The target was a VCBS repeat-containing protein from Rotaria, possibly a single domain of it.

Target sequence: MFLTQTTYATGSYPRSVAVVDVNSDNKPDIIVANYISNTVSVLLNNGNGTFLNQTTYATGANPFSVAVVDVNSDNKPDIIVANHNSNTVGVLLRC

Starting minibinder sequence: SLYYRRLLKDARMILNAAEQQPNRKRGKNLMLAAIQILKRIATEEDLKTLDSFRQVYRDKGFDEQLREIRKFIKKKEAQQ

This is the structural model for those sequences.
Amino acid sequence: MFLTQTTYATGSYPRSVAVVDVNSDNKPDIIVANYISNTVSVLLNNGNGTFLNQTTYATGANPFSVAVVDVNSDNKPDIIVANHNSNTVGVLLRC
Amino acid sequence: SLYYRRLLKDARMILNAAEQQPNRKRGKNLMLAAIQILKRIATEEDLKTLDSFRQVYRDKGFDEQLREIRKFIKKKEAQQ
Repeated sequence: MFLTQTTYATGSYPRSVAVVDVNSDNKPDIIVANYISNTVSVLLNNGNGTFLNQTTYATGANPFSVAVVDVNSDNKPDIIVANHNSNTVGVLLRC
Repeated sequence: SLYYRRLLKDARMILNAAEQQPNRKRGKNLMLAAIQILKRIATEEDLKTLDSFRQVYRDKGFDEQLREIRKFIKKKEAQQ
């Protein structure tokens, strides 16, 4: 049984969703690739079953796939995005 | 389908970027990102693609991740 939905804004035409802790607070966060807006939305977990309003990050053209890994071995998860129409891999390093 | 072809293209783009890394650890970490995408297409019967990705990396940690993906592919094939 599920409760009535709570909605959070993203960019245009969200294509993929990843759920993973990106700020090292042990709470899974929401990452969305916005295919038409050419952005990634990050919604940080507030800890009460709610999320903070999105923070958006620019990508290349038409991000389709998102993965989250520590790419530079600094123990901070980074966002990897495949920009489908620019044929580039975007790396959003966590600072 | 077109959806799975797009996922496969994305995984190959990330693996190509990983292969270009002079730092082996950064290359392995980008390959792990490609594996996250490959798990979404494990229902595809494209074992050639998996073998191609395996030939890119010959690291022991990489081999373990590929074995987990192969288990996933075999499990889904057995359900057909």

Every structure and binding outcome described here came from computational prediction rather than measurement.

The first candidate carried L30V in the binder's second helix, where Leu30 lay against the target's Val71 and Ile80. Predicted binding was greatly reduced, and the starting design remained the parent sequence. The candidate could not be placed reliably on the target. Valine is shorter than leucine and less suited to a helix, so it may have left this hydrophobic patch poorly covered.

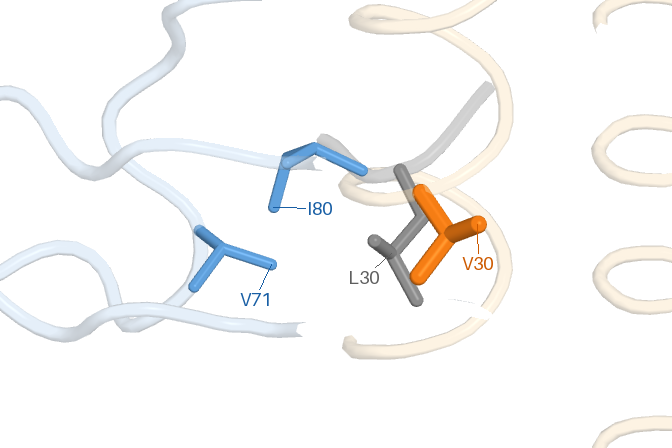
L30V is overlaid on the parent pose near target Val71 and Ile80, with the old side chain gray, the new one orange and target residues blue, as in all close-ups. The close-ups each come from a single predicted structure, whose polar contacts are dashed; some don't hold up in repeat predictions, and the text doesn't count them.

N29P altered the neighboring position. The binder's Asn29 rested on a target loop, hydrogen bonding to the backbone of Asp70 and Val71 and to Ser73. Predicted affinity decreased sharply, and the substitution was dropped. No dependable binding mode emerged. Proline cannot reproduce the hydrogen bonds of an amide side chain and tends to bend helices, either of which could explain the loss.

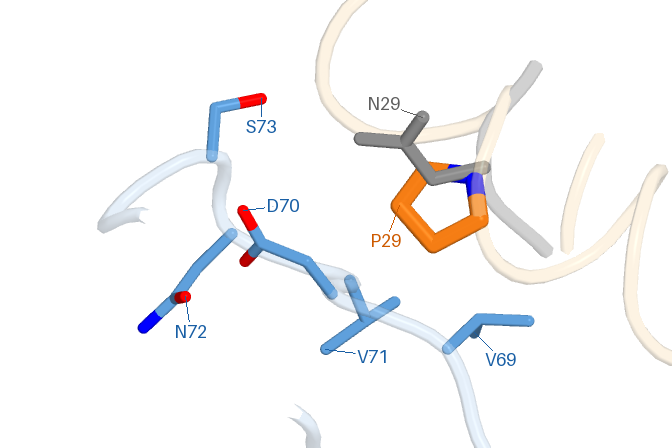
N29P is overlaid on the parent pose beside target Asp70, Val71 and Ser73.

Next came A33T, at a second-helix alanine that sat against the target's Val69 and Ile80. This candidate was rejected, with predicted binding much reduced. Its position on the target was uncertain. Threonine probably brought too much bulk, along with a hydroxyl group, into a close nonpolar contact.

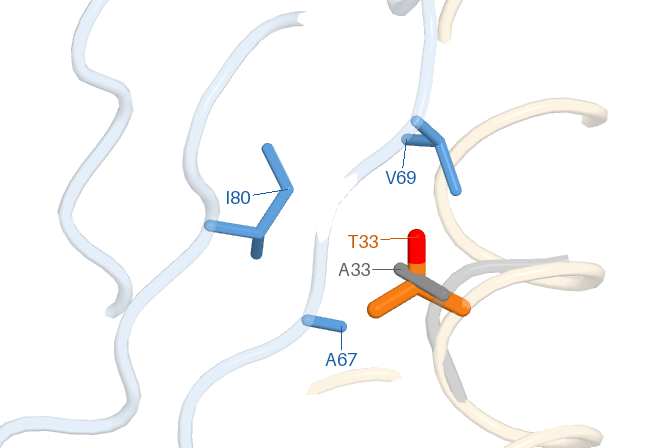
A33T is overlaid on the parent pose near target Val69 and Ile80.

In the first helix, M13L replaced a methionine that touched the target's Ala82, Asn87 and Thr88. Predicted binding was improved, and this candidate became the parent sequence. Leu13 touched only Asn87, while the binder's Asp10 now nestled against the target's His84. Leucine, being less flexible and well suited to a helix, may have helped its neighbors settle even though it covered less of the target itself.

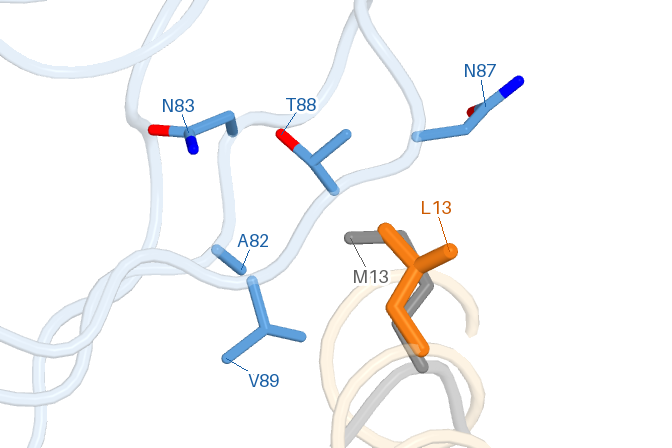
M13L is shown with target Ala82, Asn87 and Thr88.

Q36R changed a second-helix glutamine that leaned on the target's Ala67 and hydrogen bonded to the backbone of Val68. A large decrease in predicted affinity followed, so Gln36 stayed. The modelled complex was unreliable. Arginine is longer and charged, and it probably could not meet the strand's backbone as the neutral amide had.

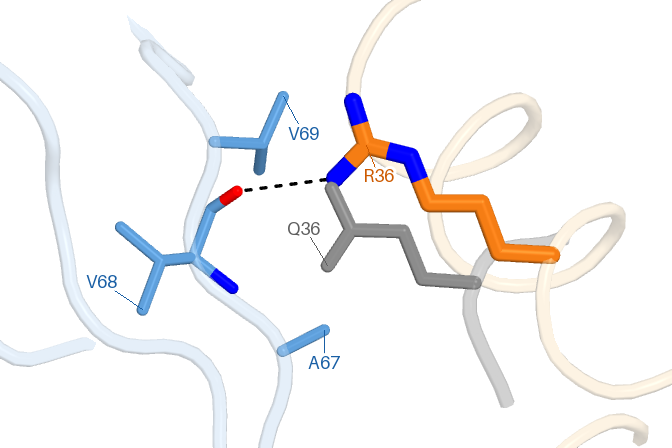
Q36R is shown with target Ala67, Val68 and Val69.

The next candidate combined K9R and K25R. In the first helix, Lys9 lay along the target's His84 and hydrogen bonded to its backbone and to Asn87, while Lys25 in the second helix touched the target's Ser73. Predicted binding was reduced, and both lysines were retained. Arg9 kept the hydrogen bonds but no longer packed against His84, Arg25 still reached Ser73, and the binder's Leu13 gained contact with Thr88 and Val89. The lost packing may have mattered, although the effects of the substitutions could not be separated.

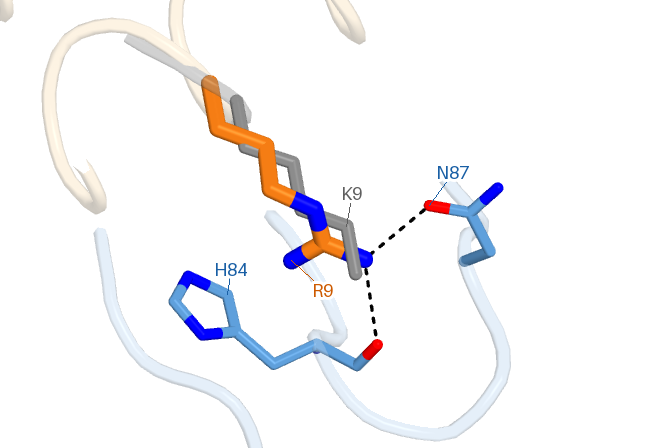
K9R is shown with target His84 and Asn87.

L47F lay in the binder's third helix, where Leu47 had no lasting contact with the target. Predicted affinity increased, and Phe47 joined Leu13 in the parent sequence. The phenylalanine also stayed clear of the target, and the binder's Lys25 lost its contact with Ser73. These contacts did not explain the gain, which might have come from better packing within the binder.

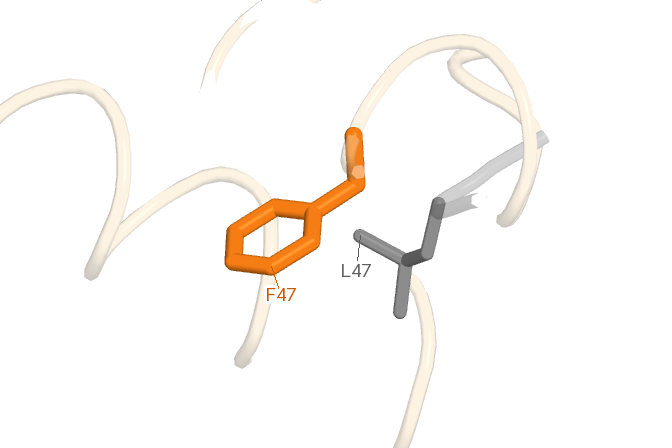
L47F is shown with the old binder overlaid on the new pose and no target residue close enough to draw.

R6I was then paired with L30V. Arg6, in the first helix, lay against the target's Phe64 and His84, and Leu30 covered Val71 and Ile80. With predicted binding greatly reduced, the pair was discarded. No trustworthy placement was found. L30V alone had already had this effect, so the candidate revealed little about isoleucine at position 6.

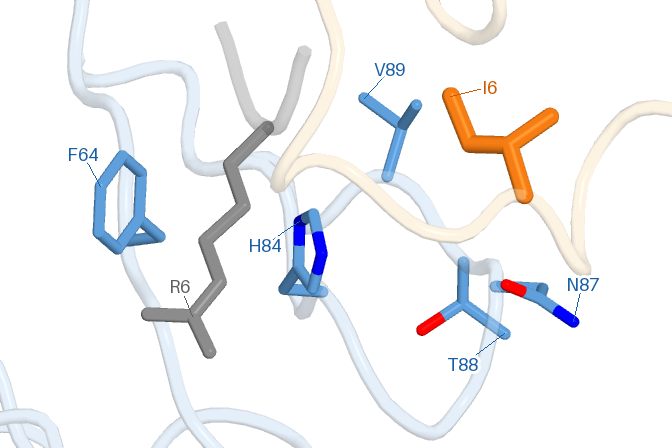
R6I is overlaid on the parent pose near target Phe64 and His84.

Another candidate carried L7Y and I37L. Leu7 in the first helix touched the target's Phe64, and Ile37 in the second touched Ser65. Predicted affinity decreased, and the parent sequence stood. Tyr7 reached both Phe64 and Ser65, and Leu37 still met Ser65. Elsewhere on the binder, Lys25 regained the target's Ser73, but Asp10 lost a contact it had acquired with Phe64. The larger ring may have crowded this region, though the change of shape at position 37 could also have been responsible.

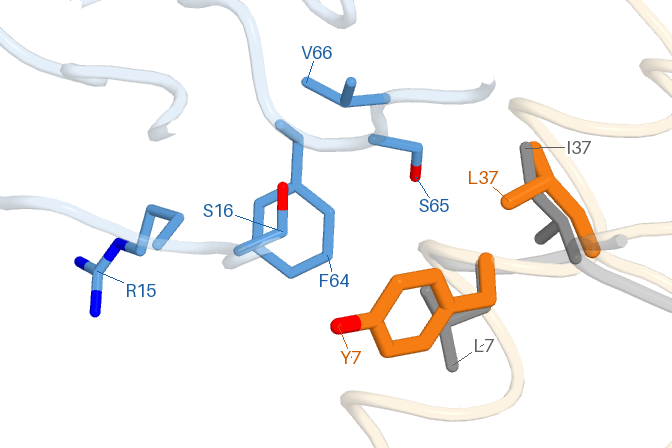
L7Y and I37L are shown with target Phe64, Ser65 and Val66.

Q55D placed a negative charge in the third helix, at a glutamine with no persistent target contact. Predicted binding was essentially unchanged, and the substitution was not carried forward. Asp55 likewise stayed away from the target, which probably explained its lack of effect.

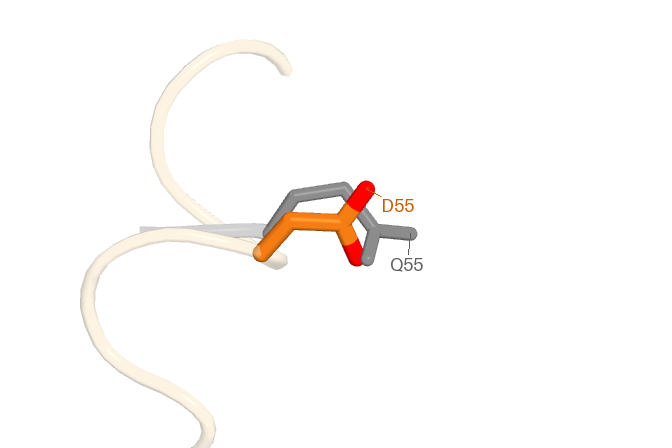
Q55D is shown with no target residue close enough to draw.

K9S and N29F together altered polar contacts on both binding helices. Lys9 hydrogen bonded to the target's His84 backbone and Asn87, and Asn29 to the loop bearing Asp70, Val71 and Ser73. Predicted binding was severely reduced, and neither was kept. The candidate had no well-defined position on the target. Serine was probably too short to replace lysine, and a phenyl ring cannot supply asparagine's hydrogen bonds, so either could have caused the loss.

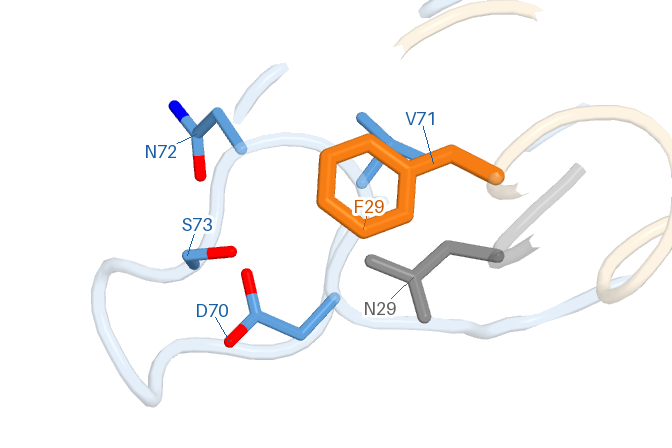
N29F is shown with target Asp70, Val71, Asn72 and Ser73.

The following candidate introduced Y3L and D10T into the first helix. Tyr3 touched the target's Phe64. Asp10 sat among Phe64, Ser65, Ala82 and His84, hydrogen bonding to His84 and to both the side chain and backbone of Ser65. Predicted affinity decreased steeply, leaving the parent sequence in place. No credible complex was obtained. Threonine was unlikely to sustain the carboxylate's hydrogen-bond network, although losing the aromatic ring at position 3 may have contributed.

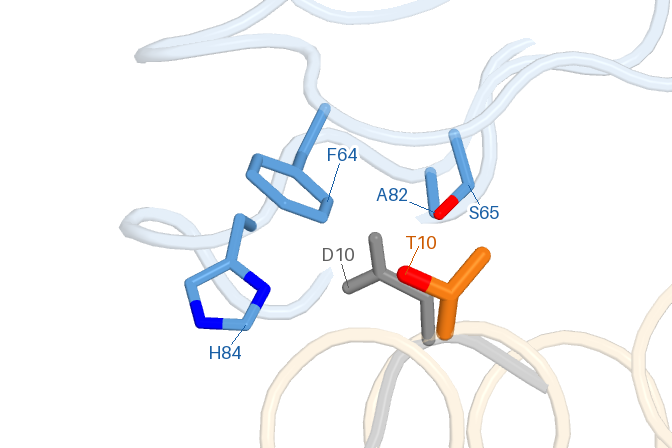
D10T is overlaid on the parent pose among target Phe64, Ser65, Ala82 and His84.

R6I was next combined with N23D. Arg6 contacted the target's Phe64 and His84, whereas Asn23, in a binder loop, made no stable target contact. Predicted binding was improved, and both substitutions entered the parent sequence. Ile6 kept the contacts with Phe64 and His84, and Asp23 remained off the interface. The binder's Ile37 gained contact with the target's Ala67 and its Arg40 hydrogen bonded to the Val66 backbone, while Asp10 lost touch with Phe64. Isoleucine plausibly suited the aromatic rings and removed a positive charge that, in the starting design, lay near the target's Arg15. Neither substitution was tested alone, however, so the credit could not be assigned.

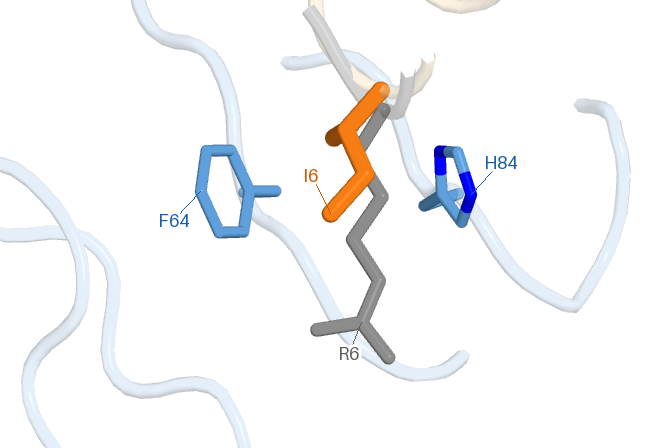
R6I is shown with target Phe64 and His84.

I14Y and N29I were tried together. Ile14, in the first helix, rested on the target's Ile80 and Val89, and Asn29 hydrogen bonded to the loop at Asp70, Val71 and Ser73. The outcome was a large decrease in predicted affinity, and the candidate was set aside. Its binding mode was unresolved. Tyrosine may have been too large for the hydrophobic patch, and isoleucine offered the loop no polar side chain.

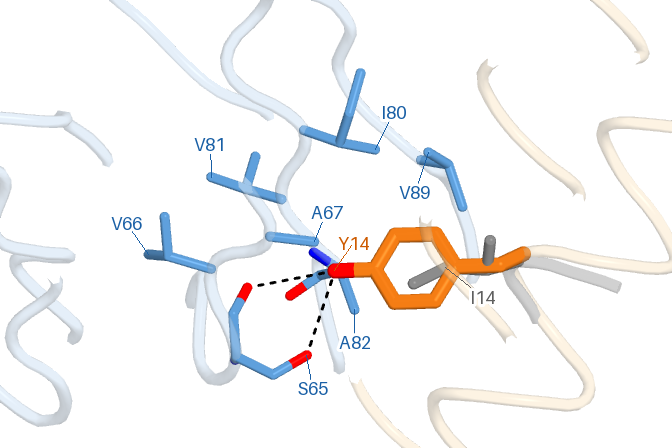
I14Y is shown with target Ile80, Ala82 and Val89.

I14F changed only the isoleucine facing the target's Ile80 and Val89. Predicted binding was reduced, so Ile14 remained. Phe14 kept those partners and also reached Val81 and Ala82, but in the binder's second helix Ala33 lost contact with Ile80 and Ile37 with Ala67. The ring appeared to gain its own contacts by displacing the neighboring helix.

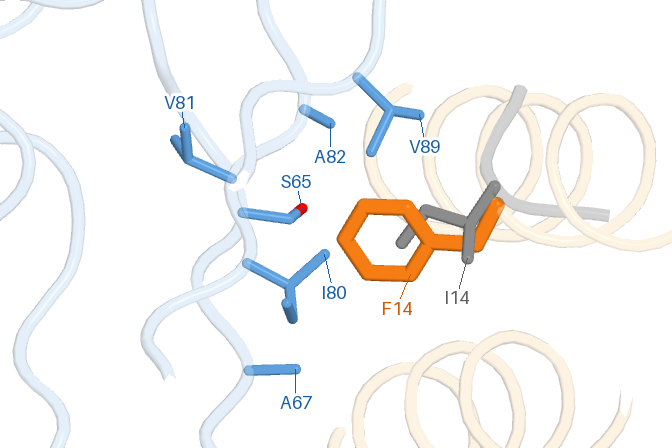
I14F is shown with target Ile80, Val81, Ala82 and Val89.

A33S added a hydroxyl group to the alanine lying against the target's Val69 and Ile80. Predicted affinity decreased, and alanine was kept. Ser33 touched the same residues, so the likely cost was a polar group on a nonpolar surface. Together with the larger loss for threonine, this suggested that the position favored a side chain both small and hydrophobic.

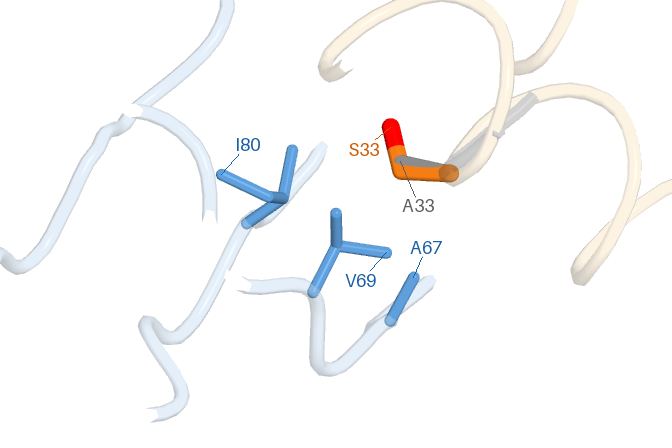
A33S is shown with target Ala67, Val69 and Ile80.

L7E put a charged residue in place of the leucine beside the target's Phe64. Predicted binding was greatly reduced, and the parent sequence did not change. Glu7 only grazed Phe64 and Ser65. The binder's Ala17 also lost contact with Val89, and Arg40 lost its hydrogen bond to the Val66 backbone. A carboxylate was probably a poor partner for the aromatic ring, and the disturbance seemed to spread across the interface.

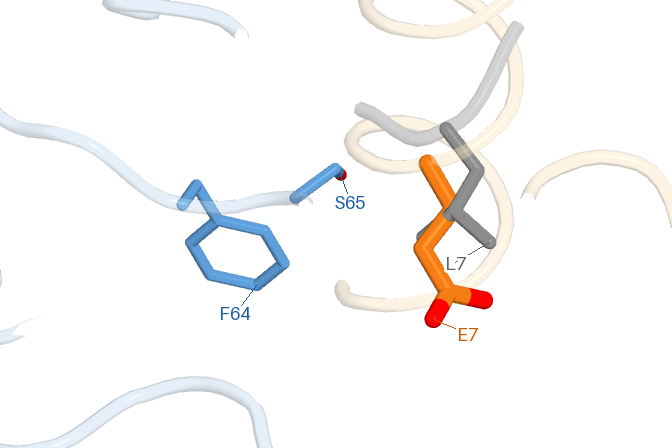
L7E is shown with target Phe64 and Ser65.

L13M restored the original methionine in a candidate that also carried N29I. Leu13 touched the target's Asn87, and Asn29 made its hydrogen bonds to Asp70, Val71 and Ser73. Predicted affinity decreased greatly, and both substitutions were rejected. Met13 contacted His84, Asn87 and Thr88, while Ile29 lay against Val69 and Val71 without hydrogen bonding. The second helix seemed to shift, as Leu32 gained contact with the target's Val69, Ala33 lost it, and Leu30 lost Val71. Losing the loop's hydrogen bonds was a likely cause, though the return to methionine probably added to the cost.

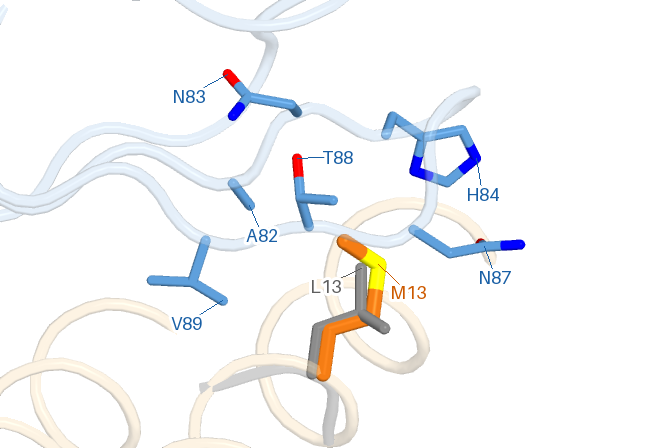
L13M is shown with target His84, Asn87 and Thr88.

The best design overall carried R6I, M13L, N23D and L47F. Its predicted binding was greatly improved over the starting design, and its interface was modelled with confidence.

Final minibinder sequence: SLYYRILLKDARLILNAAEQQPDRKRGKNLMLAAIQILKRIATEEDFKTLDSFRQVYRDKGFDEQLREIRKFIKKKEAQQ

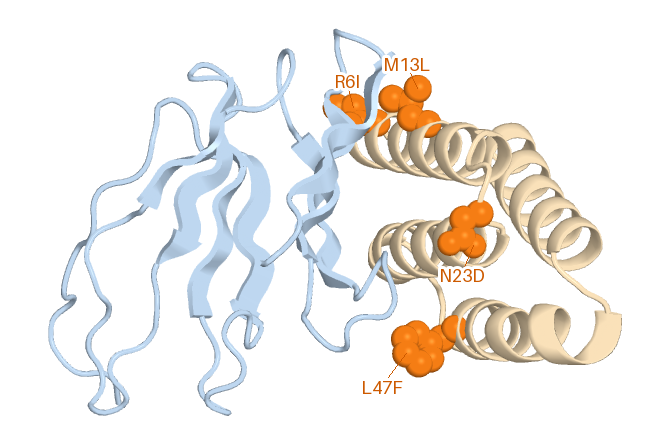
The whole final complex is shown with the target pale blue, the binder pale orange and the side chains that differ from the start as orange spheres.

Overall, the predictions favored a binder whose first two helices covered the target's hydrophobic strands and hydrogen bonded to nearby polar groups. The target's Phe64 was best met by the binder's Tyr3, Ile6 and Leu7, and a negative charge at position 7 was strongly disfavored. The patch formed by the target's Val69, Val71, Ile80 and Val89 called for closely fitted aliphatic side chains: isoleucine at binder position 14, leucine at 30 and alanine at 33, with Ala17 alongside. Leucine was preferred to methionine at position 13.

The polar contacts to preserve were binder Asp10 with target Ser65 and His84, Lys9 with His84 and Asn87, Asn29 with the loop from Asp70 to Ser73, and Gln36 with the Val68 backbone. The evidence for Lys9 and Asp10, and much of that for Asn29, came from paired substitutions. The predictions argued against an aromatic ring at position 14, a shorter side chain at 30, a hydroxyl at 33, arginine at 36 and the loss of hydrogen bonding at 29. Touching more of the target did not by itself increase predicted affinity, while a substitution away from the interface, L47F, did.